# Recognition of a DUF4920 protein by an antibody Fv

A surface of strands and loops presents a mixed chemical problem: nonpolar side chains, charges and exposed backbone lie close together, and a binder must compensate any polar group it strips of water. Here that surface belongs to a DUF4920 domain-containing protein from Bacteroidota.

Target sequence: MLRNLFFLLIMASAVASCNSQPDDTTKETGQPQSFGKLITPDNAIPYAEMVAKMENAESMNVKVKGTVQAVCQAKGCWMNINDAQASNETFVQFEDYGFFMPKDISGREVILEGKVYKEETPVDQLRHFAEDEGKSKEEIEAITEPVEEMKFMATGVLLMPEKRGK

Starting Fv: VH: EVQLVESGGGLVQPGGSLRLSCAASGFNISDYLMHWVRQAPGKGLEWVAVINAYVNRAAYADSVKGRFTISADTSKNTAYLQMNSLRAEDTAVYYCARDGGPNSGALQYWGQGTLVTVSS VL: DIQMTQSPSSLSASVGDRVTITCRASQDIGDDLAWYQQKPGKAPKLLIYSASSLQSGVPSRFSGSGSGTDFTLTISSLQPEDFATYYCQQYKRNVRTFGQGTKVEIK

The predicted pose of the binder on its target:
């Protein structure tokens, strides 16, 4: 599948030396970086508020601020976020796989726009995962209830500037 | 109160250039997406471009890509549309508009428009 | 680019009639759809955002419905001030697109 939308933008920027106007300025000045759909930072709610609102909802459209805990080391096609404080986290995927996140952004603040939703993993699937991870028979048999996870499908992401001394 | 005021329209020959301005007040343009939308006489609305002044990123309609450049000067709270290599089919009223807010994407505020006429 | 197709291109109706305008997207846009009203010589005015949410100050006779690819704007009881051209617009992608418009004329 050869669609070079990325290359066309790069080529236009590269013709003007140094070169992509937007990307160069964001790296040098510690500016935020934008991925996917263009979004703004206004009206983003804290991660904890999103979690609280989801107690009574199956899904919602939301703009949320969070901290990156982990990024897919293969190609950056998923990440986990939370509020940097706790045991809970939210698995984030990117709509239509239209963009990737940098692999070295753990600990960085992000703003996401998209849909948060609940997904349930049944017992038989949880046991299969545990078996694949090499868990003991006792550990596998202790899995008796399904797990409900909160997940996020993001259409746009702002990667906020690093907090080096600021 | 939000206001958007376009200026810079006028008569220009094919192949010429114009720069449109959109002076914004009542909000900071770095907090919202700014758009240009045009309407040829007797025709429908055509989206032209968007800028995110916060990250200095833009997107363009195919009909203008390579010829038009949207930009922003946050110190003047003003967005611009630099139009080069103008053609007769670029004749239109040009509106600037703001999206954003709690339900970002919809164009909630519009200017009055400025007329660009491209004619020999 | 996502193509937006409105139907009909024009219609005539009497005061009090129920008017329905449809908009079809060439691909799934979820609920990222807006409806605008434009009167001659004026800038467009936002009526509906997020497919079905009524913009503040817009009369309740206007409503929007649909998701995915098929959307409808309904005027439940047409008033004289509602003669105008109506546009749908997707904002699912960075490149926005409008429908071609529907002109509503009062008999």
């Amino acid at each position: 599948m050869l669609r070079n939308l990325f290359f066309l933008l790069i080529m236009a920027s590269a013709v003007a030396s140094c070169n992509s106007q937007p990307d160069d300025t964001t790296k040098e000045t510690g500016q935020p970086q934008s991925f996917g759909k263009l979004i703004t930072p206004d009206n983003a709610i804290p991660y904890a508020e999103m979690v609280a609102k989801m107690e009574n909802a199956e899904s919602m459209n939301v703009k949320v601020k969070g901290t990156v805990q982990a990024v897919c080391q293969a190609k950056g096609c998923w990440m986990n976020i939370n509020d940097a404080q706790a045991s809970n986290e939210t698995f984030v995927q990117f709509e239509d796989y239209g963009f990737f996140m940098p692999k070295d952004i753990s600990g960085r603040e992000v703003i996401l726009e998209g849909k948060v939703y609940k997904e349930e993993t049944p017992v038989d699937q949880l046991r299969h995962f545990a078996e694949d991870e090499g868990k003991s028979k006792e550990e596998i048999e202790a899995i008796t209830e399904p797990v409900e996870e909160m997940k996020f499908m993001a259409t746009g992401v702002l990667l906020m500037p690093e907090k080096r001394g600021k | 109160e939000v206001q958007l005021v376009e200026s810079g329209g006028g008569l220009v020959q094919p192949g010429g250039s114009l720069r449109l301005s959109c002076a914004a007040s009542g909000f900071n343009i770095s907090d919202y997406l700014m758009h240009w939308v045009r309407q040829a006489p007797g025709k429908g609305l055509e989206w032209v471009a968007v800028i995110n002044a916060y990250v200095n990123r833009a997107a363009y309609a195919d009909s203008v890509k390579g010829r038009f450049t949207i930009s922003a000067d946050t110190s003047k709270n003003t967005a611009y549309l630099q139009m080069n290599s103008l053609r007769a089919e670029d004749t239109a009223v040009y509106y600037c508009a703001r999206d954003g807010g709690p339900n970002s994407g919809a164009l909630q505020y519009w200017g009055q428009g400025t007329l660009v006429t491209v004619s020999s | 680019d996502i193509q937006m197709t409105q139907s009909p291109s024009s219609l005539s109706a009497s005061v009090g009639d129920r008017v329905t305008i449809t908009c079809r997207a060439s691909q799934d846009i979820g609920d990222d759809l807006a409806w605008y009203q434009q009167k001659p010589g004026k800038a467009p005015k936002l009526l509906i955002y997020s497919a079905s949410s009524l913009q503040s100050g817009v009369p309740s006779r206007f409503s929007g419905s649909g998701s995915g690819t098929d959307f409808t704007l309904t005027i439940s009881s047409l008033q004289p001030e509602d003669f105008a051209t109506y546009y749908c617009q997707q904002y699912k992608r960075n490149v926005r697109t409008f429908g071609q418009g529907t002109k509503v004329e009062i008999k």

All structures and effects on binding are computed predictions, not measurements. Numbering is sequential along each chain. Antibody residues are marked VH or VL, and unmarked residues belong to the target. Each mutant is built on and compared with the baseline, the best design so far.

## VL Arg93Glu

VL Arg93Glu, in CDR-L3, is predicted to weaken binding greatly. The arginine forms a salt bridge with target Asp96, so glutamate would plausibly turn attraction into repulsion. The mutant cannot be placed reliably on the target, and the starting design remains the baseline.

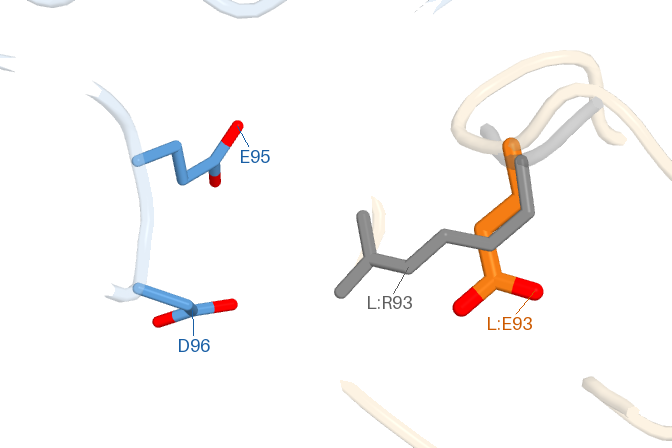
VL Arg93Glu is shown with the old side chain in gray, the new one in orange, and target Glu95 and Asp96 in blue. Dashes in these pictures mark polar contacts in a single prediction; the text goes by what most predictions agree on, which may be fewer bonds.

## VH Arg57Glu/VL Lys92Arg

Combining VH Arg57Glu in CDR-H2 with VL Lys92Arg in CDR-L3 is predicted to improve binding. VH position 57 only grazes Ser34 and Leu38 with either side chain, while VL position 92 trades a salt bridge to Glu95 for marginal contact with Lys37 and Thr155. These contacts do not explain the gain. Both substitutions enter the baseline.

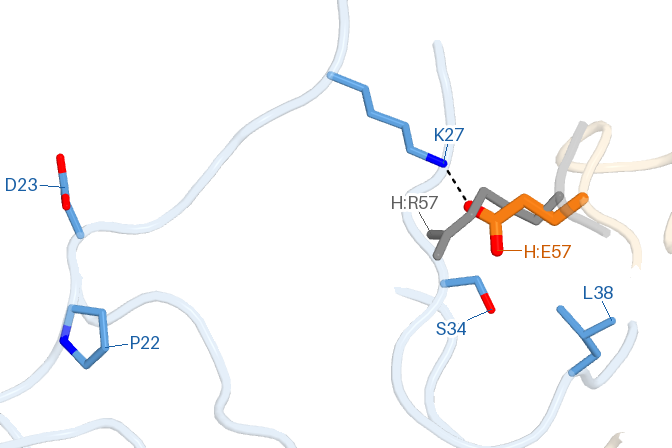
VH Arg57Glu is shown with target residues including Ser34 and Leu38.

## VH Pro102Glu/Ala106Asp

The CDR-H3 mutant VH Pro102Glu/Ala106Asp is superior by the score and becomes the baseline. The proline rests against Asn43, whereas the glutamate lightly touches Asn43, Lys63 and Glu113. VH position 106 has no persistent contact in either form. Elsewhere, VH Ser104 gains packing against Ile39 and VH Tyr32 loses it against Asp42, so the benefit may come indirectly from loop adjustment.

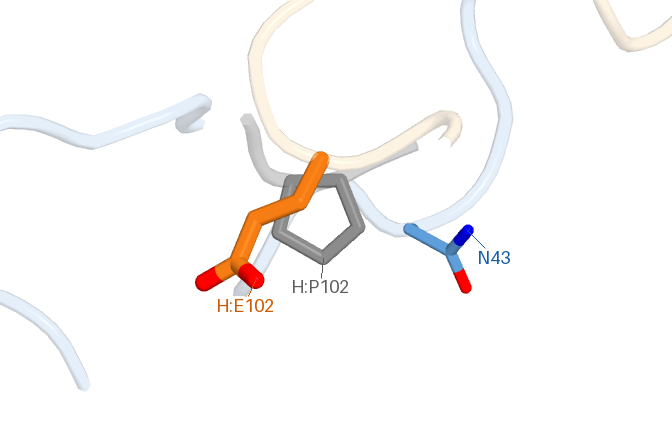
VH Pro102Glu appears with target Asn43.

## VH Glu102Val/VL Asp31Arg

For VH Glu102Val with VL Asp31Arg in CDR-L1, the predicted effect is negative, and neither is kept. Valine retains only a glancing contact with Asn43, and arginine fails to replace the aspartate's hydrogen bond to Asn61. The backbone bond from VH Gly101 to Lys63 also disappears. Lost polar contacts probably contribute, but the cost cannot be divided between the substitutions.

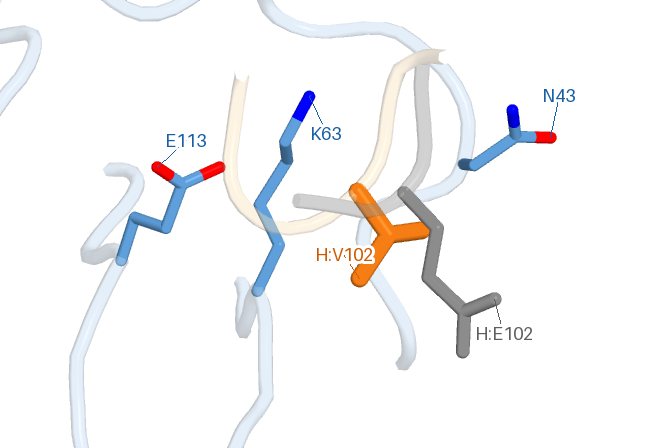
VH Glu102Val is drawn with target Asn43, Lys63 and Glu113.

## VH Val55Ile/VH Gly101Arg/VL Tyr91Asp

Together, VH Val55Ile (CDR-H2), VH Gly101Arg (CDR-H3) and VL Tyr91Asp (CDR-L3) are predicted to impair binding. Isoleucine keeps Pro32, exchanges Ser34 for Leu158 and adds a backbone hydrogen bond to Gln31. Aspartate preserves the tyrosine's backbone bond to Lys37 and adds a salt bridge to it. Arginine, however, loses the glycine's bond to Lys63 and merely brushes Asn43. Giving up a flexible glycine or an aromatic ring may outweigh the new contacts. The baseline stands.

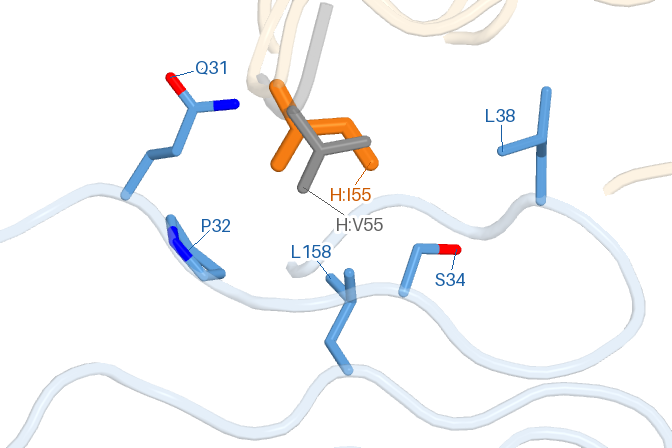
VH Val55Ile is shown with target Gln31, Pro32, Ser34, Leu38 and Leu158.

## VH Asn103Val

VH Asn103Val, in CDR-H3, is predicted to be neutral and is not adopted. Faint contacts with Lys37, Asn61 and Glu113 give way to packing against Val62 and Glu113. The added nonpolar contact may be offset by shielding a carboxylate from water.

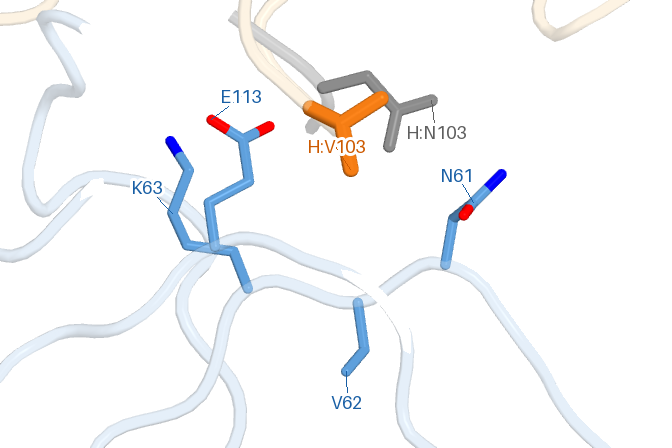
VH Asn103Val appears with target Asn61, Val62, Lys63 and Glu113.

## VH Ser104Gly/VL Ser50Thr

With VH Ser104Gly in CDR-H3 and VL Ser50Thr in CDR-L2, the mutant is inferior by the score. VH Ser104 bonds to Lys37 through its backbone, lies against Ile39 and hydrogen-bonds to Glu113; glycine maintains none of this. Threonine loses only a marginal contact with Asn61, making the VH substitution the likelier cause, although it is not isolated. Both serines stay.

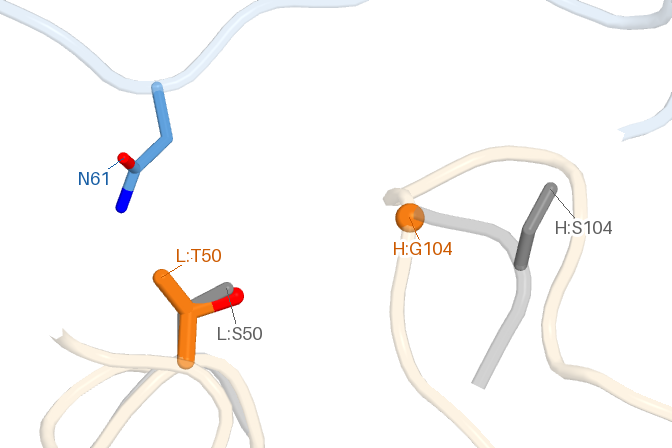
VH Ser104Gly/VL Ser50Thr is shown with target Asn61, with the old binder superimposed on the new pose.

## VL Ser50Asn/Arg96His

VL Ser50Asn/Arg96His, spanning CDR-L2 and CDR-L3, leaves predicted binding essentially unchanged. Asparagine fits more closely against Asn61 than serine does, and histidine removes a positive charge near Lys37 without forming a lasting contact. Neither apparent advantage shows in the combined outcome, and the baseline is retained.

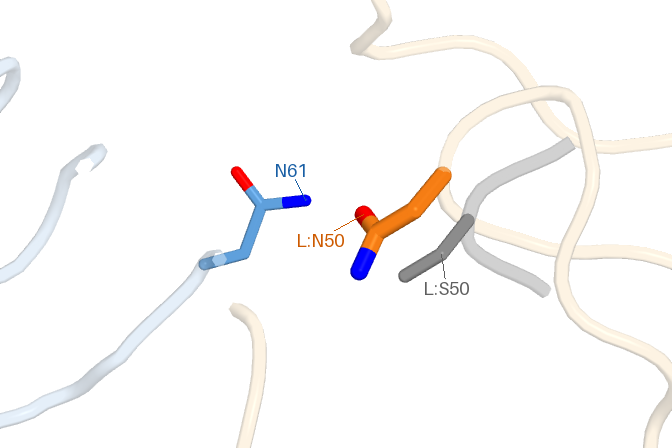
VL Ser50Asn is drawn with target Asn61.

## VH Asn52Phe

VH Asn52Phe, in CDR-H2, is predicted to strengthen binding. Asparagine contacts Leu38 and hydrogen-bonds to the Ile39 backbone, whereas phenylalanine spreads across Leu38, Thr40 and Leu158. VH Val55 gains contact with Gln33, and VH Asp31 loses both a backbone bond to Thr40 and a like-charge approach to Asp42. Broader nonpolar burial appears to repay the lost hydrogen bonds, perhaps helped by reduced repulsion. The phenylalanine is carried forward.

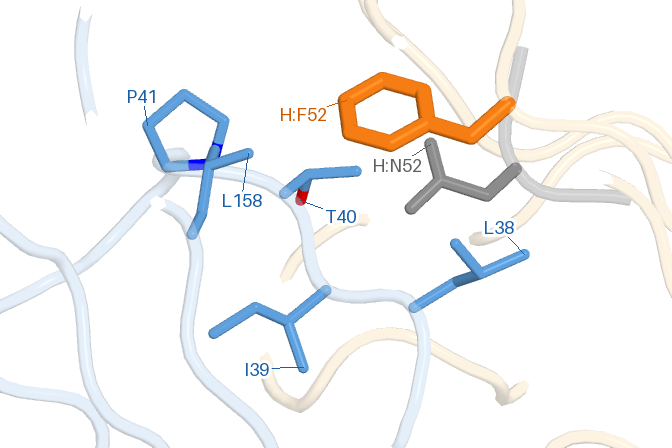
VH Asn52Phe is shown with target Leu38, Ile39, Thr40, Pro41 and Leu158.

## VH Phe52Asn/Glu102Pro

The double reversion VH Phe52Asn/Glu102Pro is predicted to be strongly deleterious and is set aside. Asparagine recovers its bond to Ile39 but surrenders the packing against Thr40 and Leu158. Proline loses the light contact with Asn43, and neighbouring VH Gly101 no longer bonds to Lys63. Because this loss exceeds the gain from phenylalanine alone, VH position 102 probably matters too, perhaps because proline constrains the loop.

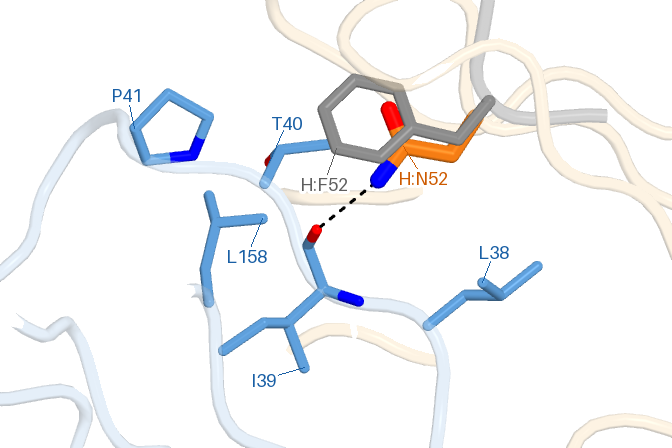
VH Phe52Asn appears with target Leu38, Ile39, Thr40, Pro41 and Leu158.

## VH Tyr32Lys/VL Gly30Asp/VL Asp32Val

When VH Tyr32Lys in CDR-H1 accompanies VL Gly30Asp/Asp32Val in CDR-L1, the predicted effect is positive. Lysine forms a salt bridge with Asp42, which tyrosine scarcely reaches. VL Asp30 pairs with Lys115, where glycine had no stable contact. VL Val32 removes a negative charge near Glu113 and skims Lys37. Better charge matching is a reasonable explanation, despite loss of the bond from VH Gly101 to Lys63. All three join the baseline, with their individual contributions unresolved.

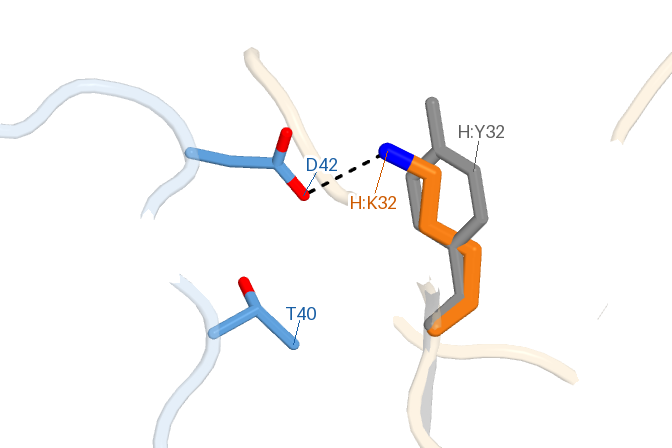
VH Tyr32Lys is drawn with target Thr40 and Asp42.

## VH Phe52Pro/Asp99Ser

VH Phe52Pro/Asp99Ser, in CDR-H2 and CDR-H3, is far inferior by the score. Proline keeps only Leu38 of the ring's partners, the pose shifts, and VH Val55 leaves Gln33 and Ser34. Serine removes a like charge near Asp42, but any relief seems overwhelmed by disrupted CDR-H2 packing. Neither substitution is kept.

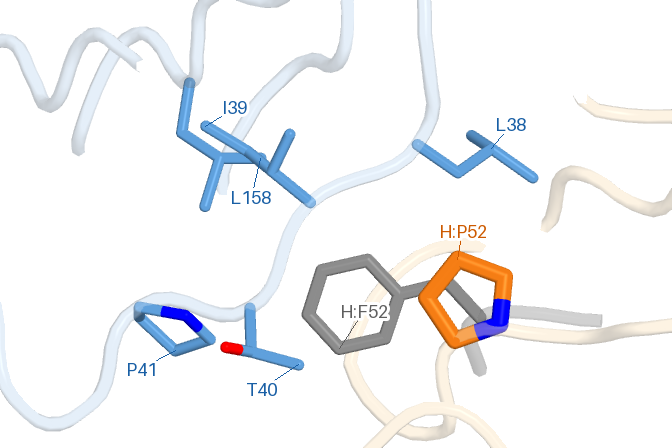
VH Phe52Pro is shown with target Leu38, Ile39, Thr40, Pro41 and Leu158.

## VH Tyr54Ser/Val55Tyr

The CDR-H2 pair VH Tyr54Ser/Val55Tyr is predicted to impair binding severely, so the baseline holds. VH Tyr54 normally covers Pro32 and Leu158, while VH Val55 fits against Pro32, Gln33 and Ser34. Serine may leave a gap and the new tyrosine may crowd its neighbours, but the modelled complex is too uncertain to assign new contacts.

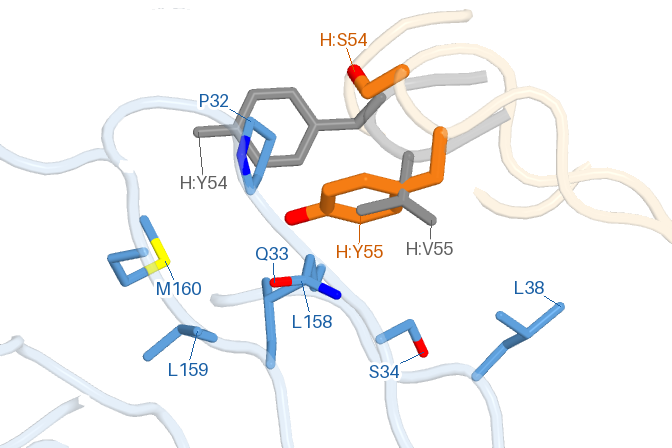
VH Tyr54Ser/Val55Tyr is superimposed on the earlier pose, with target residues including Pro32, Gln33, Ser34 and Leu158.

## VH Lys32Trp/VL Tyr91Gly

The predicted effect of VH Lys32Trp/VL Tyr91Gly is strongly negative, and the mutant is dropped. Tryptophan forfeits the Asp42 salt bridge without finding another partner, and glycine loses the backbone bond to Lys37. VL Asn94 also releases the Gly36 backbone, suggesting that CDR-L3 is less well positioned.

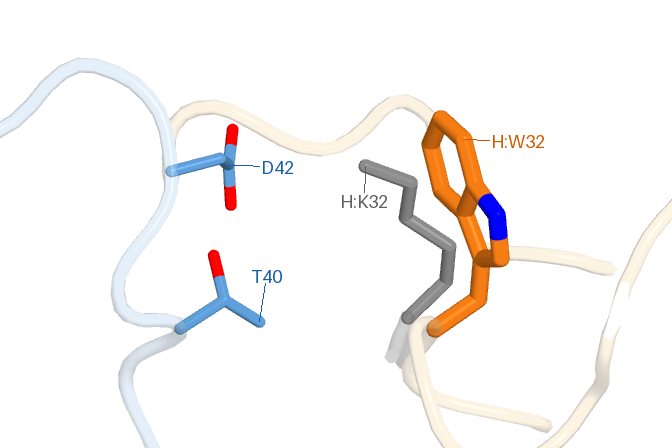
VH Lys32Trp appears with target Thr40 and Asp42.

## VH Lys32Gly/VH Glu102Gln/VL Asn94His

VH Lys32Gly/Glu102Gln with VL Asn94His in CDR-L3 is predicted to weaken binding sharply. Glycine loses the Asp42 salt bridge, and glutamine loses the backbone bond that VH Glu102 makes to Asn43 in this baseline. Histidine preserves the asparagine's contacts with Gly36 and Lys37, but neither its hydrogen bond nor its packing with Leu38. The pose shifts, possibly through the combined losses in three loops, and nothing is carried forward.

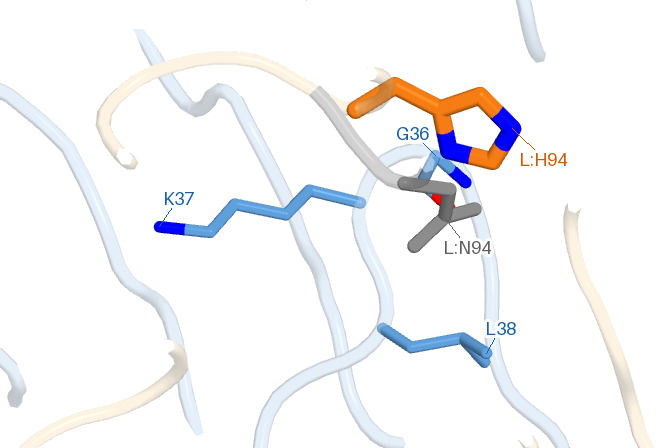
VL Asn94His is drawn with target Gly36, Lys37 and Leu38.

## The resulting design

The best design carries VH Tyr32Lys/Asn52Phe/Arg57Glu/Pro102Glu/Ala106Asp and VL Gly30Asp/Asp32Val/Lys92Arg. It is far superior to the starting Fv by the score, and its interface is predicted with confidence.

Final Fv: VH: EVQLVESGGGLVQPGGSLRLSCAASGFNISDKLMHWVRQAPGKGLEWVAVIFAYVNEAAYADSVKGRFTISADTSKNTAYLQMNSLRAEDTAVYYCARDGGENSGDLQYWGQGTLVTVSS VL: DIQMTQSPSSLSASVGDRVTITCRASQDIDDVLAWYQQKPGKAPKLLIYSASSLQSGVPSRFSGSGSGTDFTLTISSLQPEDFATYYCQQYRRNVRTFGQGTKVEIK

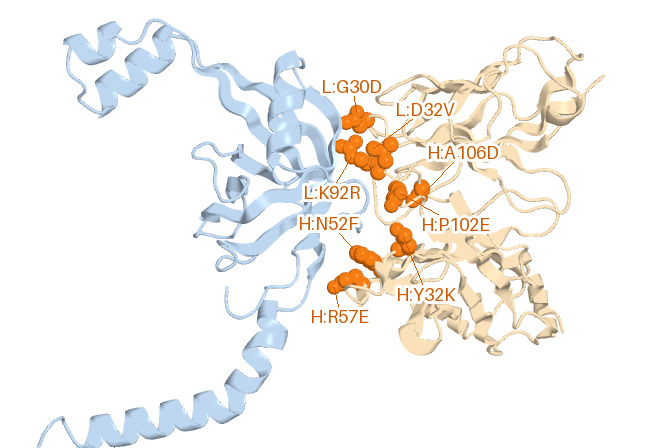
The whole final complex shows the target in pale blue, the binder in pale orange and the side chains that differ from the start as orange spheres.

## What the target asks of a binder

The predictions favor nonpolar packing by VH over Pro32, Leu38, Thr40 and Leu158, supplied by VH Leu33, aromatic VH Phe52 and VH Tyr54, and compact VH Val55. The phenylalanine is the only predicted improvement isolated by a single substitution.

Around this patch they favor complementary charges, with VH Lys32 facing Asp42, VL Asp30 facing Lys115, and an uncharged residue at VL position 32. VL Arg93 is worth preserving, although its initial salt bridge is not among the final contacts. Hydrogen bonds complete the modelled interface: VH Gly101, VH Glu102 and VH Ser104 engage Asn43, VL Asp31 engages Asn61, and VL Tyr91 and VL Asn94 hold the loop from Gly36 to Leu38.

The predictions disfavor charge reversal at VL position 93 and, on the evidence of combined substitutions, removing the CDR-H2 rings, the VH Lys32 charge or these hydrogen-bonding residues. Extra contacts alone do not guarantee a predicted gain.